The starting design is a 66-residue helical minibinder that rests its second and third helices, and the loop between them, against a PilZ domain-containing protein.

Target sequence: MHIGQDTQQRDDRRAHRKSVESTEPVINVITGLSMGHIGNMSRTGVMLIGATRPDSNAIYQIILPLPLKNGTTLNIEVGVQEQWHDQAASTDQYWVGYRIVAISDEDHARLQNWLELPE

Starting binder sequence: MPNFTPEEREILIDLAIPIYEELQRKGSGKDVEIVRGLIEVLKEDPGVFVTSVLQHVEFYKRRLNQ

Folding the sequences together gives this model.
């Protein structure tokens, strides 16, 4: 039995971001347009990479395409708020950090399960 | 980028509440959960981008009319 190291509130597990290699587009539900693709995710946030500069502190509703090992995609819907953005080393890409501010109970469970799958 | 005044925030909350109540009456569970999260952001972040909030309110108003 591991004590204090294994399951409790380890910052590494809570803060750990799962990298996403897929370039499936993240779709803005309201506009139907791409907001880029997922760079990484955690339980409370997602980083997107794309050509669109977001508005600071703006709220977006998006469909996140979570890749599965069988080649299919688990789509979840979330409300997010822009926390930061930066222009990547090239001048035509933005990295954007979002906080997840809204998610259904169903999609929340799907996200938790997905985060626990092996990469 | 425009920020909320206290008055504008109150107006946005007042616009969202009837939509939330109608969603509960019509039984759209996911939309209720999303709108609840948006209301929480309005309550805790005075810097939220007003235009994005208005777009979400209008979006949900349309979904209720379908």
């Amino acid at each position: 039995m591991h004590i204090g190291q294994d399951t409790q509130q380890r910052d590494d597990r809570r803060a750990h971001r799962k990298s996403v290699e897929s370039t499936e587009p993240v779709i803005n539900v309201i506009t139907g347009l791409s907001m880029g693709h997922i760079g990484n995710m955690s339980r409370t946030g997602v980083m997107l990479i794309g050509a669109t500069r977001p508005d600071s502190n703006a709220i977006y509703q998006i469909i996140l395409p979570l890749p599965l090992k069988n080649g299919t995609t688990l789509n979840i819907e979330v409300g997010v708020q822009e926390q930061w953005h930066d222009q990547a080393a090239s001048t035509d890409q933005y990295w954007v950090g979002y906080r997840i501010v809204a998610i259904s109970d169903e999609d929340h469970a799907r996200l938790q399960n997905w985060l626990e799958l092996p990469e | 980028m425009p920020n909320f005044t206290p008055e504008e925030r109150e107006i946005l909350i007042d616009l969202a509440i009837p939509i939330y109540e109608e969603l509960q009456r019509k039984g759209s569970g996911k939309d209720v959960e999303i709108v609840r999260g948006l209301i929480e952001v309005l309550k805790e972040d005075p810097g939220v981008f007003v235009t994005s909030v208005l777009q979400h309110v209008e979006f949900y108003k349309r979904r209720l009319n379908q």

Helix 2 runs along target residues Val101 to Asp107, with binder Ile34, Leu38 and Val41 providing nonpolar contact. The following loop makes backbone hydrogen bonds to target Asn57. On helix 3, Ser52 and His56 hydrogen-bond to the backbone of a target strand at Ile59 and Gln61, while binder Phe59 covers target Val29 and Ile30.

All structures and outcomes are computed rather than measured, with binding changes reflecting how a model rates each predicted interface. Each variant is compared with the parent sequence, the best binder so far.

## Variant 1: Val41→Asn/Phe49→Asn

Val41→Asn/Phe49→Asn scores above the starting design and becomes the parent sequence. Asn41 keeps valine's contact with target Val101 and adds hydrogen bonds to target Gln81 and Arg99, while binder Asp45 gains a salt bridge to that arginine. Asn49 gives up contact with target Asp55 but retains the backbone bond to Asn57. The new polar network plausibly explains the gain, though neither mutation is tested alone.

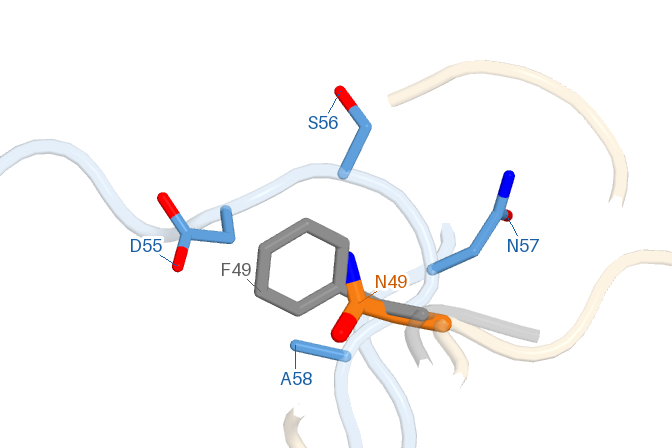
Phe49→Asn beside target Asp55, Ser56, Asn57 and Ala58, with the old side chain gray, the new one orange and target residues blue. Each close-up shows one of several predicted models, with close polar atoms joined by dashes; the text follows the consensus of the predictions, so the two can differ.

## Variant 2: Ile34→Arg/Asn41→Met

Ile34→Arg/Asn41→Met is predicted to be strongly deleterious. Arg34 leaves target Ala102 and Ile103 for Val29, Gln61 and a salt bridge with Glu77. Met41 cannot reproduce asparagine's hydrogen bonds, and binder Lys30 and Glu33 lose polar contacts too. The new bridge apparently cannot offset the disruption along helix 2.

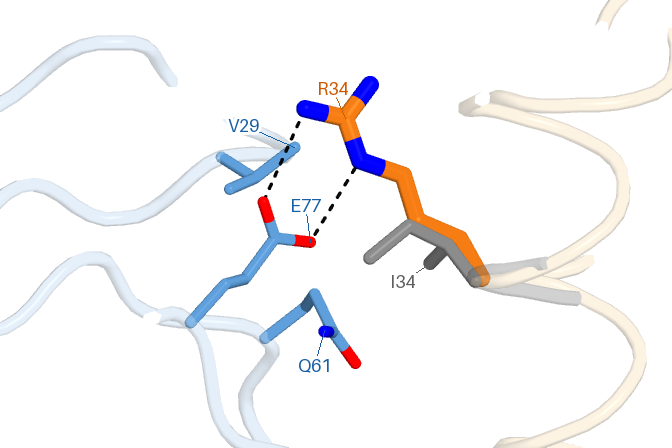
Ile34→Arg near target Val29, Gln61 and Glu77, with the old binder laid onto the new pose.

## Variant 3: His56→Lys

His56→Lys scores far below the parent sequence. Histidine nestles among target Ile30, Ile59, Tyr60 and Gln61 and hydrogen-bonds to the Gln61 backbone. With lysine, the binder cannot be placed reliably, suggesting that a flexible, charged chain is a poor substitute for this compact polar ring.

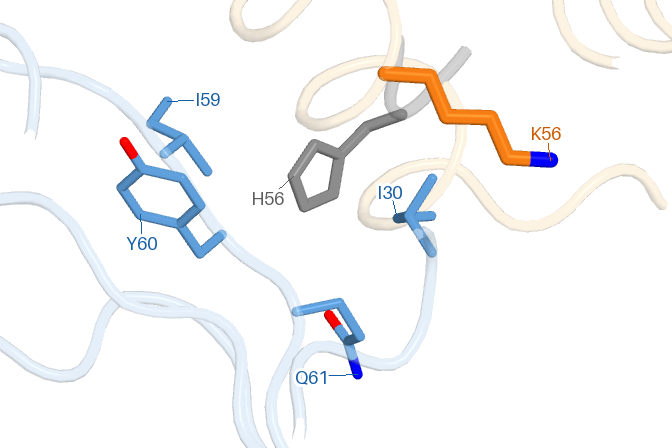
His56→Lys among target Ile30, Ile59, Tyr60 and Gln61.

## Variant 4: Ser52→Val/Phe59→Tyr

Ser52→Val/Phe59→Tyr is predicted to be very harmful, and the binder's placement becomes uncertain. Valine lacks the hydroxyl that serine offers the backbone of target Ile59, while tyrosine brings a hydroxyl toward the target's nonpolar Val29 and Ile30. Either change could be responsible.

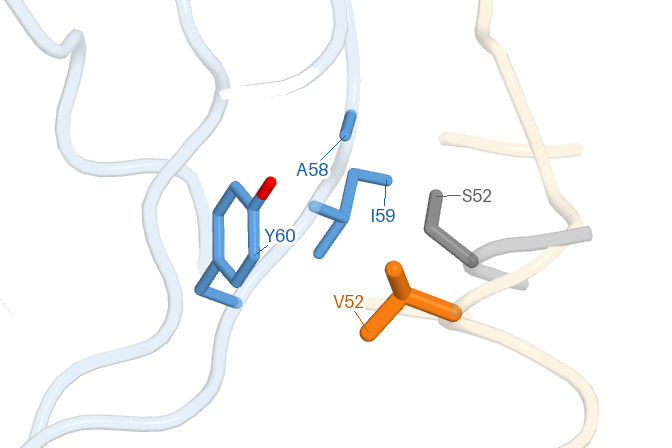
Ser52→Val beside target Ala58, Ile59 and Tyr60.

## Variant 5: Glu33→His

With Glu33→His, the design scores far below the parent sequence. Glutamate looks awkward beside the like-charged target Asp105, yet it hydrogen-bonds to that residue's backbone. Histidine keeps only the contact with target Ser104, and binder Leu38 and Asp45 also lose contacts. The backbone bond seems to outweigh any repulsion.

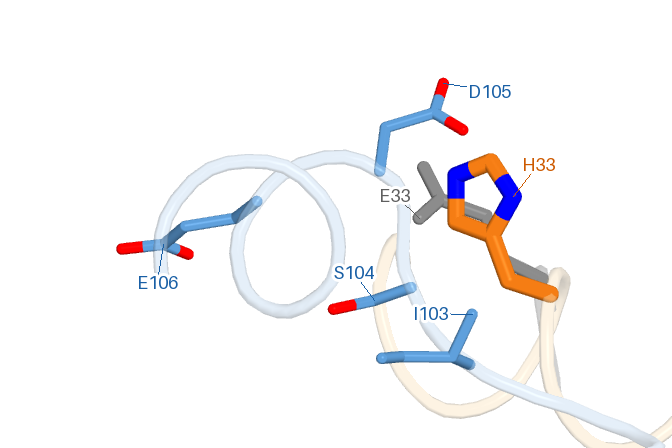
Glu33→His alongside target Ile103, Ser104, Asp105 and Glu106.

## Variant 6: Gly37→Asn

Gly37→Asn is predicted to be highly deleterious. Glycine only grazes target Val101 and Ala102, whereas asparagine presses against Ala102 and hydrogen-bonds to the Ile103 backbone. However, binder Leu38 loses target Ala102, and binder Asn41 loses its bond to target Gln81. Having no side chain here probably lets the helix sit close.

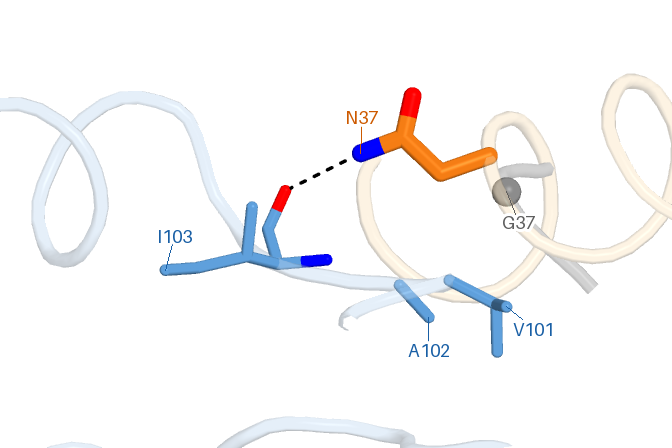
Gly37→Asn facing target Val101, Ala102 and Ile103.

## Variant 7: Ser52→Leu/Tyr60→Ser

The pair Ser52→Leu/Tyr60→Ser scores far below the parent sequence and yields no dependable model of the complex. Leucine replaces a hydrogen-bonding hydroxyl with bulk beside target Ala58 and Ile59, and Ser60 removes a ring that lightly brushed target Gln61 and Glu77. Suspicion again falls on losing Ser52, though that change is not isolated.

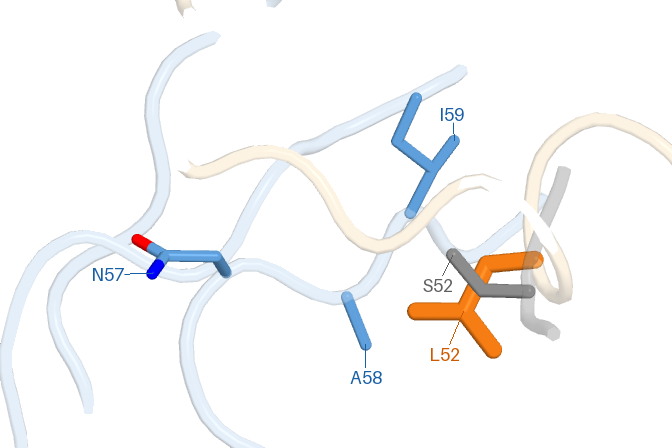
Ser52→Leu near target Asn57, Ala58 and Ile59, with the variant laid onto the earlier design's pose.

## Variant 8: Ile34→Leu/Tyr60→Phe

Ile34→Leu/Tyr60→Phe is predicted to be beneficial, and both mutations are carried forward. Leu34 keeps target Ala102 and Ile103 and also reaches Glu77, while Phe60 settles more fully against target Gln61. Binder Arg63 gains a salt bridge to target Glu77, although binder Val48 eases away from target Ile59. Together, these conservative changes appear to refine the fit.

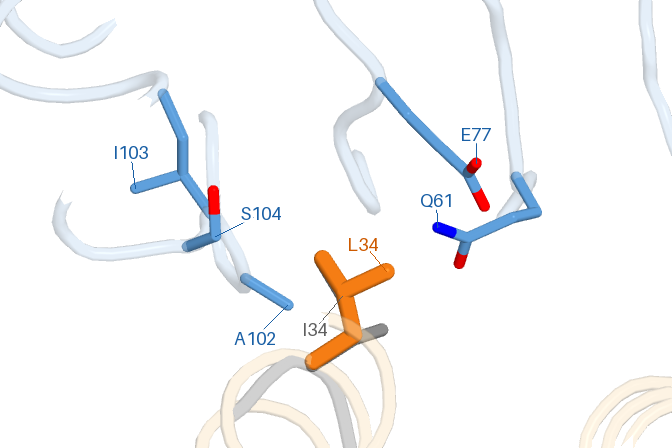
Ile34→Leu amid target Gln61, Glu77, Ala102, Ile103 and Ser104.

## Variant 9: Glu33→Arg/Phe59→Met

Glu33→Arg/Phe59→Met scores far below the new parent sequence. Arg33 forms salt bridges with target Asp105 and Glu106 but forfeits the backbone bond, and binder Arg36 and Asp45 lose their own bridges. Met59 still covers target Val29 and Ile30, so position 33 is the likelier cause, despite its complementary charge.

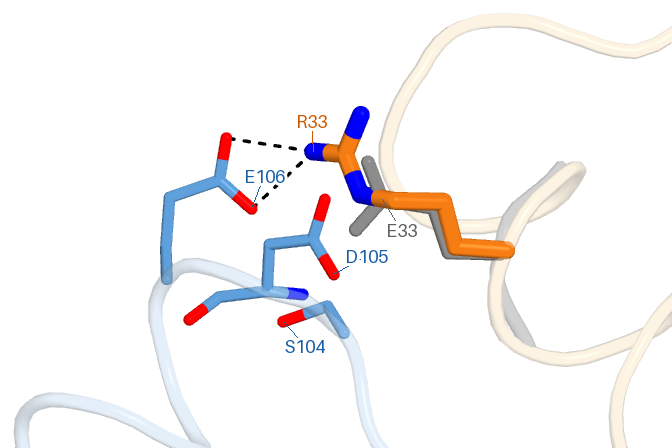
Glu33→Arg beside target Ser104, Asp105 and Glu106.

## Variant 10: Gln24→Ala

Gln24→Ala is predicted to be neutral and is not kept. Neither side chain at this helix 1 position makes lasting contact with the target. Elsewhere, binder His56 gains a hydrogen bond to target Gln61, and binder Arg36 loses its bridge to target Asp105.

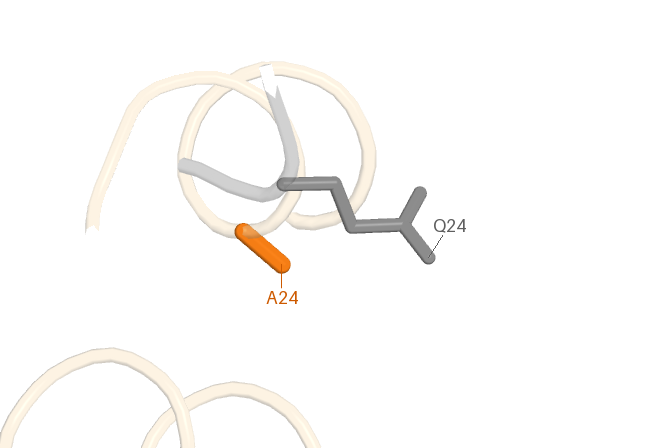
Gln24→Ala with the old binder laid onto the new pose and no target residue close enough to draw.

## Variant 11: Leu34→Lys

Leu34→Lys is predicted to be severely harmful. Lysine touches the same target residues as leucine and adds a salt bridge to target Glu77. But binder Asp31 now lies near that like-charged glutamate, and binder Lys30 loses its bridge to target Asp107. A charge beside the target's nonpolar Ala102 and Ile103 may also cost more in lost hydration than it recovers.

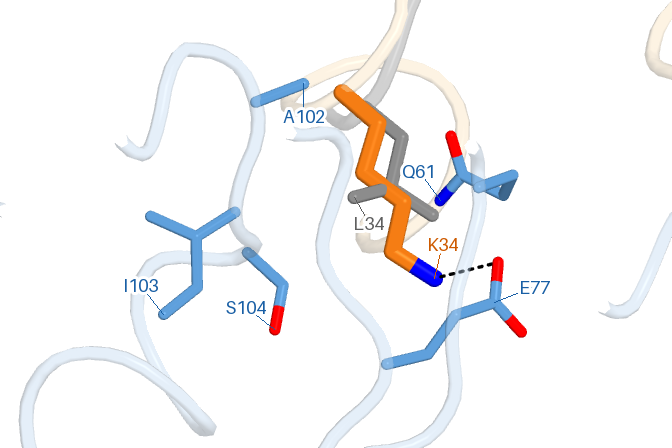
Leu34→Lys amid target Gln61, Glu77, Ala102, Ile103 and Ser104.

## Variant 12: Val48→Thr

Val48→Thr scores about level with the parent sequence, so valine stays. Valine skims target Asn57, Ile59 and Gln81, and the similarly shaped threonine hydrogen-bonds to Gln81. That bond may merely replace one to water.

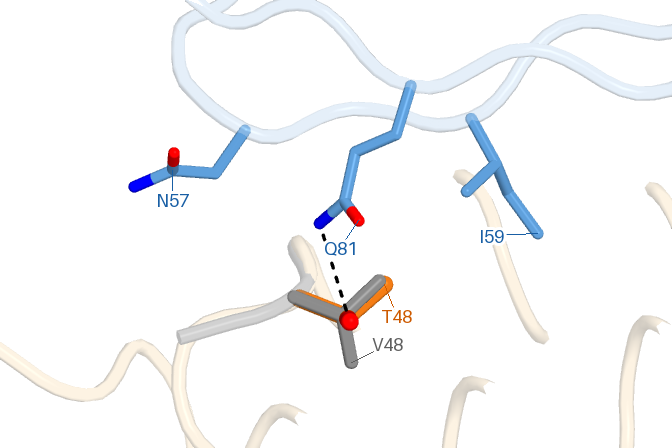
Val48→Thr near target Asn57, Ile59 and Gln81.

## Variant 13: Leu38→Glu/Arg63→Pro

Leu38→Glu/Arg63→Pro is predicted to be strongly deleterious, leaving the binding arrangement unresolved. Glutamate would put a charge by the target's nonpolar Ile59, Val101 and Ala102. Proline removes the salt bridge to target Glu77 and may distort the end of helix 3. Their effects cannot be separated.

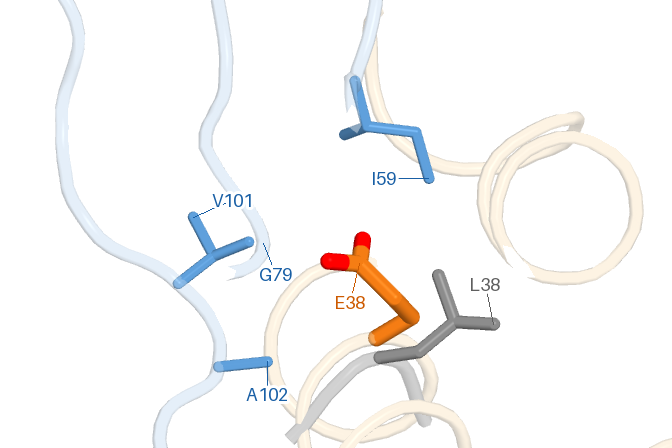
Leu38→Glu near target Ile59, Gly79, Val101 and Ala102, with the variant laid onto the earlier design's pose.

## Variant 14: Pro18→Ala

Pro18→Ala scores above the parent sequence and is adopted. Neither residue steadily contacts the target, and binder Arg36 and Asp45 actually lose salt bridges, so contacts do not explain the gain. Alanine may stabilize helix 1 by restoring the backbone NH that proline lacks.

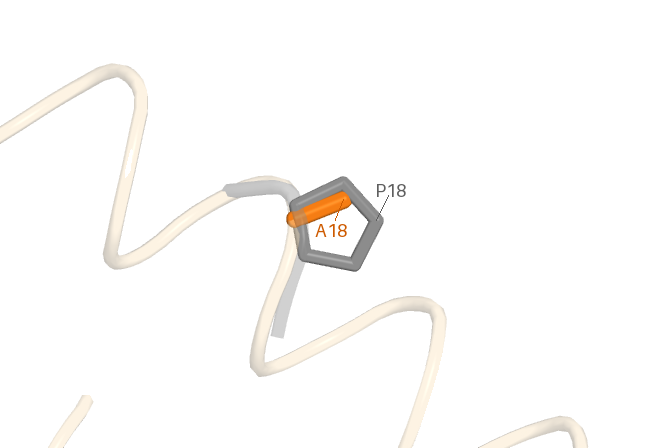
Pro18→Ala, with no target residue near enough to show.

## Variant 15: Lys30→Leu/Phe59→Lys

With Lys30→Leu/Phe59→Lys, the design scores far below the parent sequence and has no trustworthy placement. Leu30 cannot form lysine's salt bridge to target Asp107, and Lys59 would bring charge to the nonpolar patch at target Val29 and Ile30. Both mismatches may contribute.

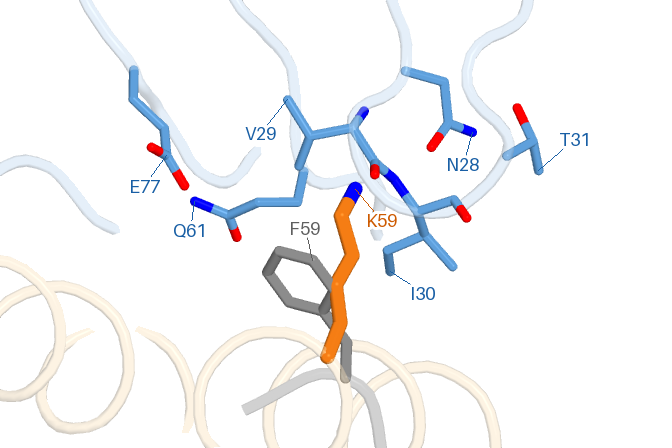
Phe59→Lys near target Val29, Ile30, Gln61 and Glu77, with the variant laid onto the earlier design's pose.

## Variant 16: Glu33→Ser

Glu33→Ser is predicted to be very harmful. Serine still touches target Ser104 but loses Asp105, and binder Lys30 picks up target Glu77. Like histidine and arginine, serine fails to keep the bond to the target's Asp105 backbone, strengthening the inference that this bond matters.

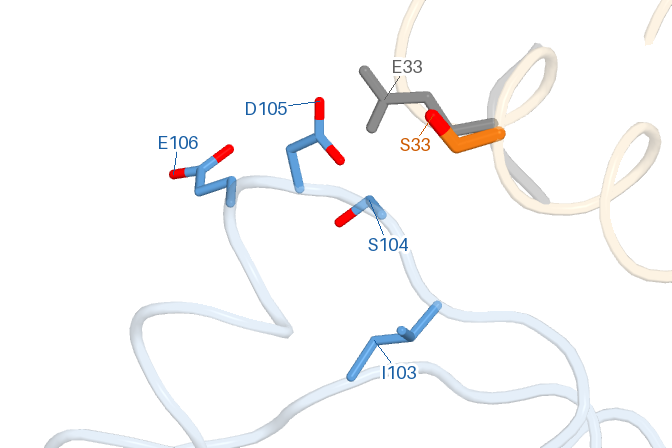
Glu33→Ser alongside target Ile103, Ser104, Asp105 and Glu106.

## Variant 17: Phe59→Leu

Phe59→Leu is predicted to be harmless but offers no clear gain, so phenylalanine remains. Leucine covers target Val29 and Ile30 as the ring does and also touches Gln61. This patch seems to need a nonpolar partner, though not necessarily an aromatic one.

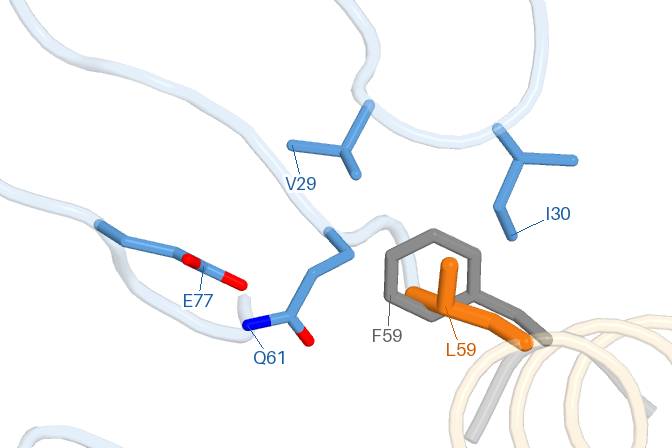
Phe59→Leu beside target Val29, Ile30, Gln61 and Glu77.

## Variant 18: Gly27→His

Gly27→His is predicted to be helpful and joins the parent sequence. This loop position has no persistent target contact before or after. Elsewhere, binder Arg36 regains its bridge to target Asp105, binder Gly47 bonds to target Asn57, and binder His56 shifts its bond from the backbone of target Gln61 to the side chain. The effect is presumably indirect, perhaps through a less flexible loop.

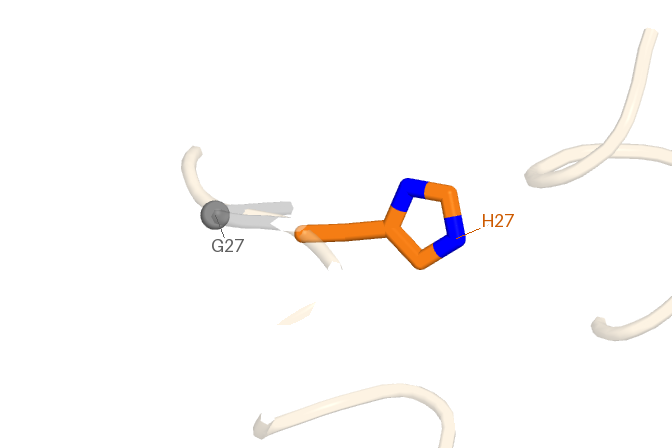
Gly27→His with the old binder laid onto the new pose and no target residue close enough to draw.

## The resulting design

Variant 18 is the best overall, scoring far above the start with a confidently predicted interface. It carries Pro18→Ala/Gly27→His/Ile34→Leu/Val41→Asn/Phe49→Asn/Tyr60→Phe.

Final binder sequence: MPNFTPEEREILIDLAIAIYEELQRKHSGKDVELVRGLIENLKEDPGVNVTSVLQHVEFFKRRLNQ

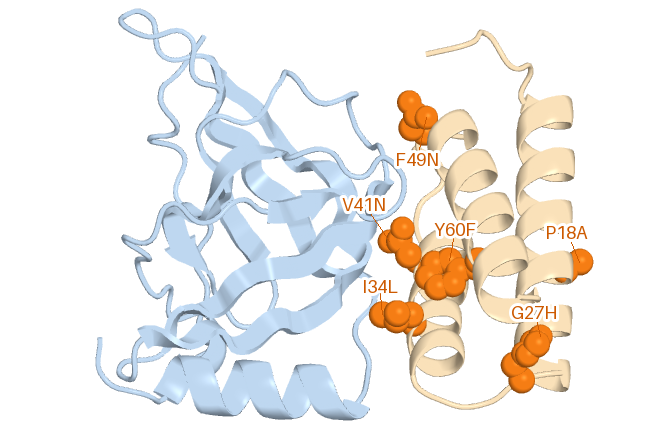
The whole final complex, with the target pale blue, the binder pale orange and side chains that differ from the start as orange spheres.

On binder helix 2, the predictions favor Glu33 to reach the backbone of target Asp105, nonpolar residues at 34 and 38 near target Ala102, and glycine at 37. Asn41, adopted alongside Asn49, suits target Gln81 and Arg99. On helix 3, they favor a small hydroxyl at 52 and histidine at 56 against the target's Ile59 to Gln61 strand, with phenylalanine or leucine at 59. Phe60, adopted alongside Leu34, rests on target Gln61, and binder Lys30, Arg36 and Arg63 pair with target acids. Away from the interface, Ala18 and His27 are preferred.

The predictions argue against positive charge at 34 or 56, added bulk at 37, and replacing Glu33. Paired mutations also suggest avoiding larger nonpolar residues at 52 and charge at 38 or 59. Against this target, a new salt bridge or hydrogen bond is seldom predicted to repay disturbing the fit already in place.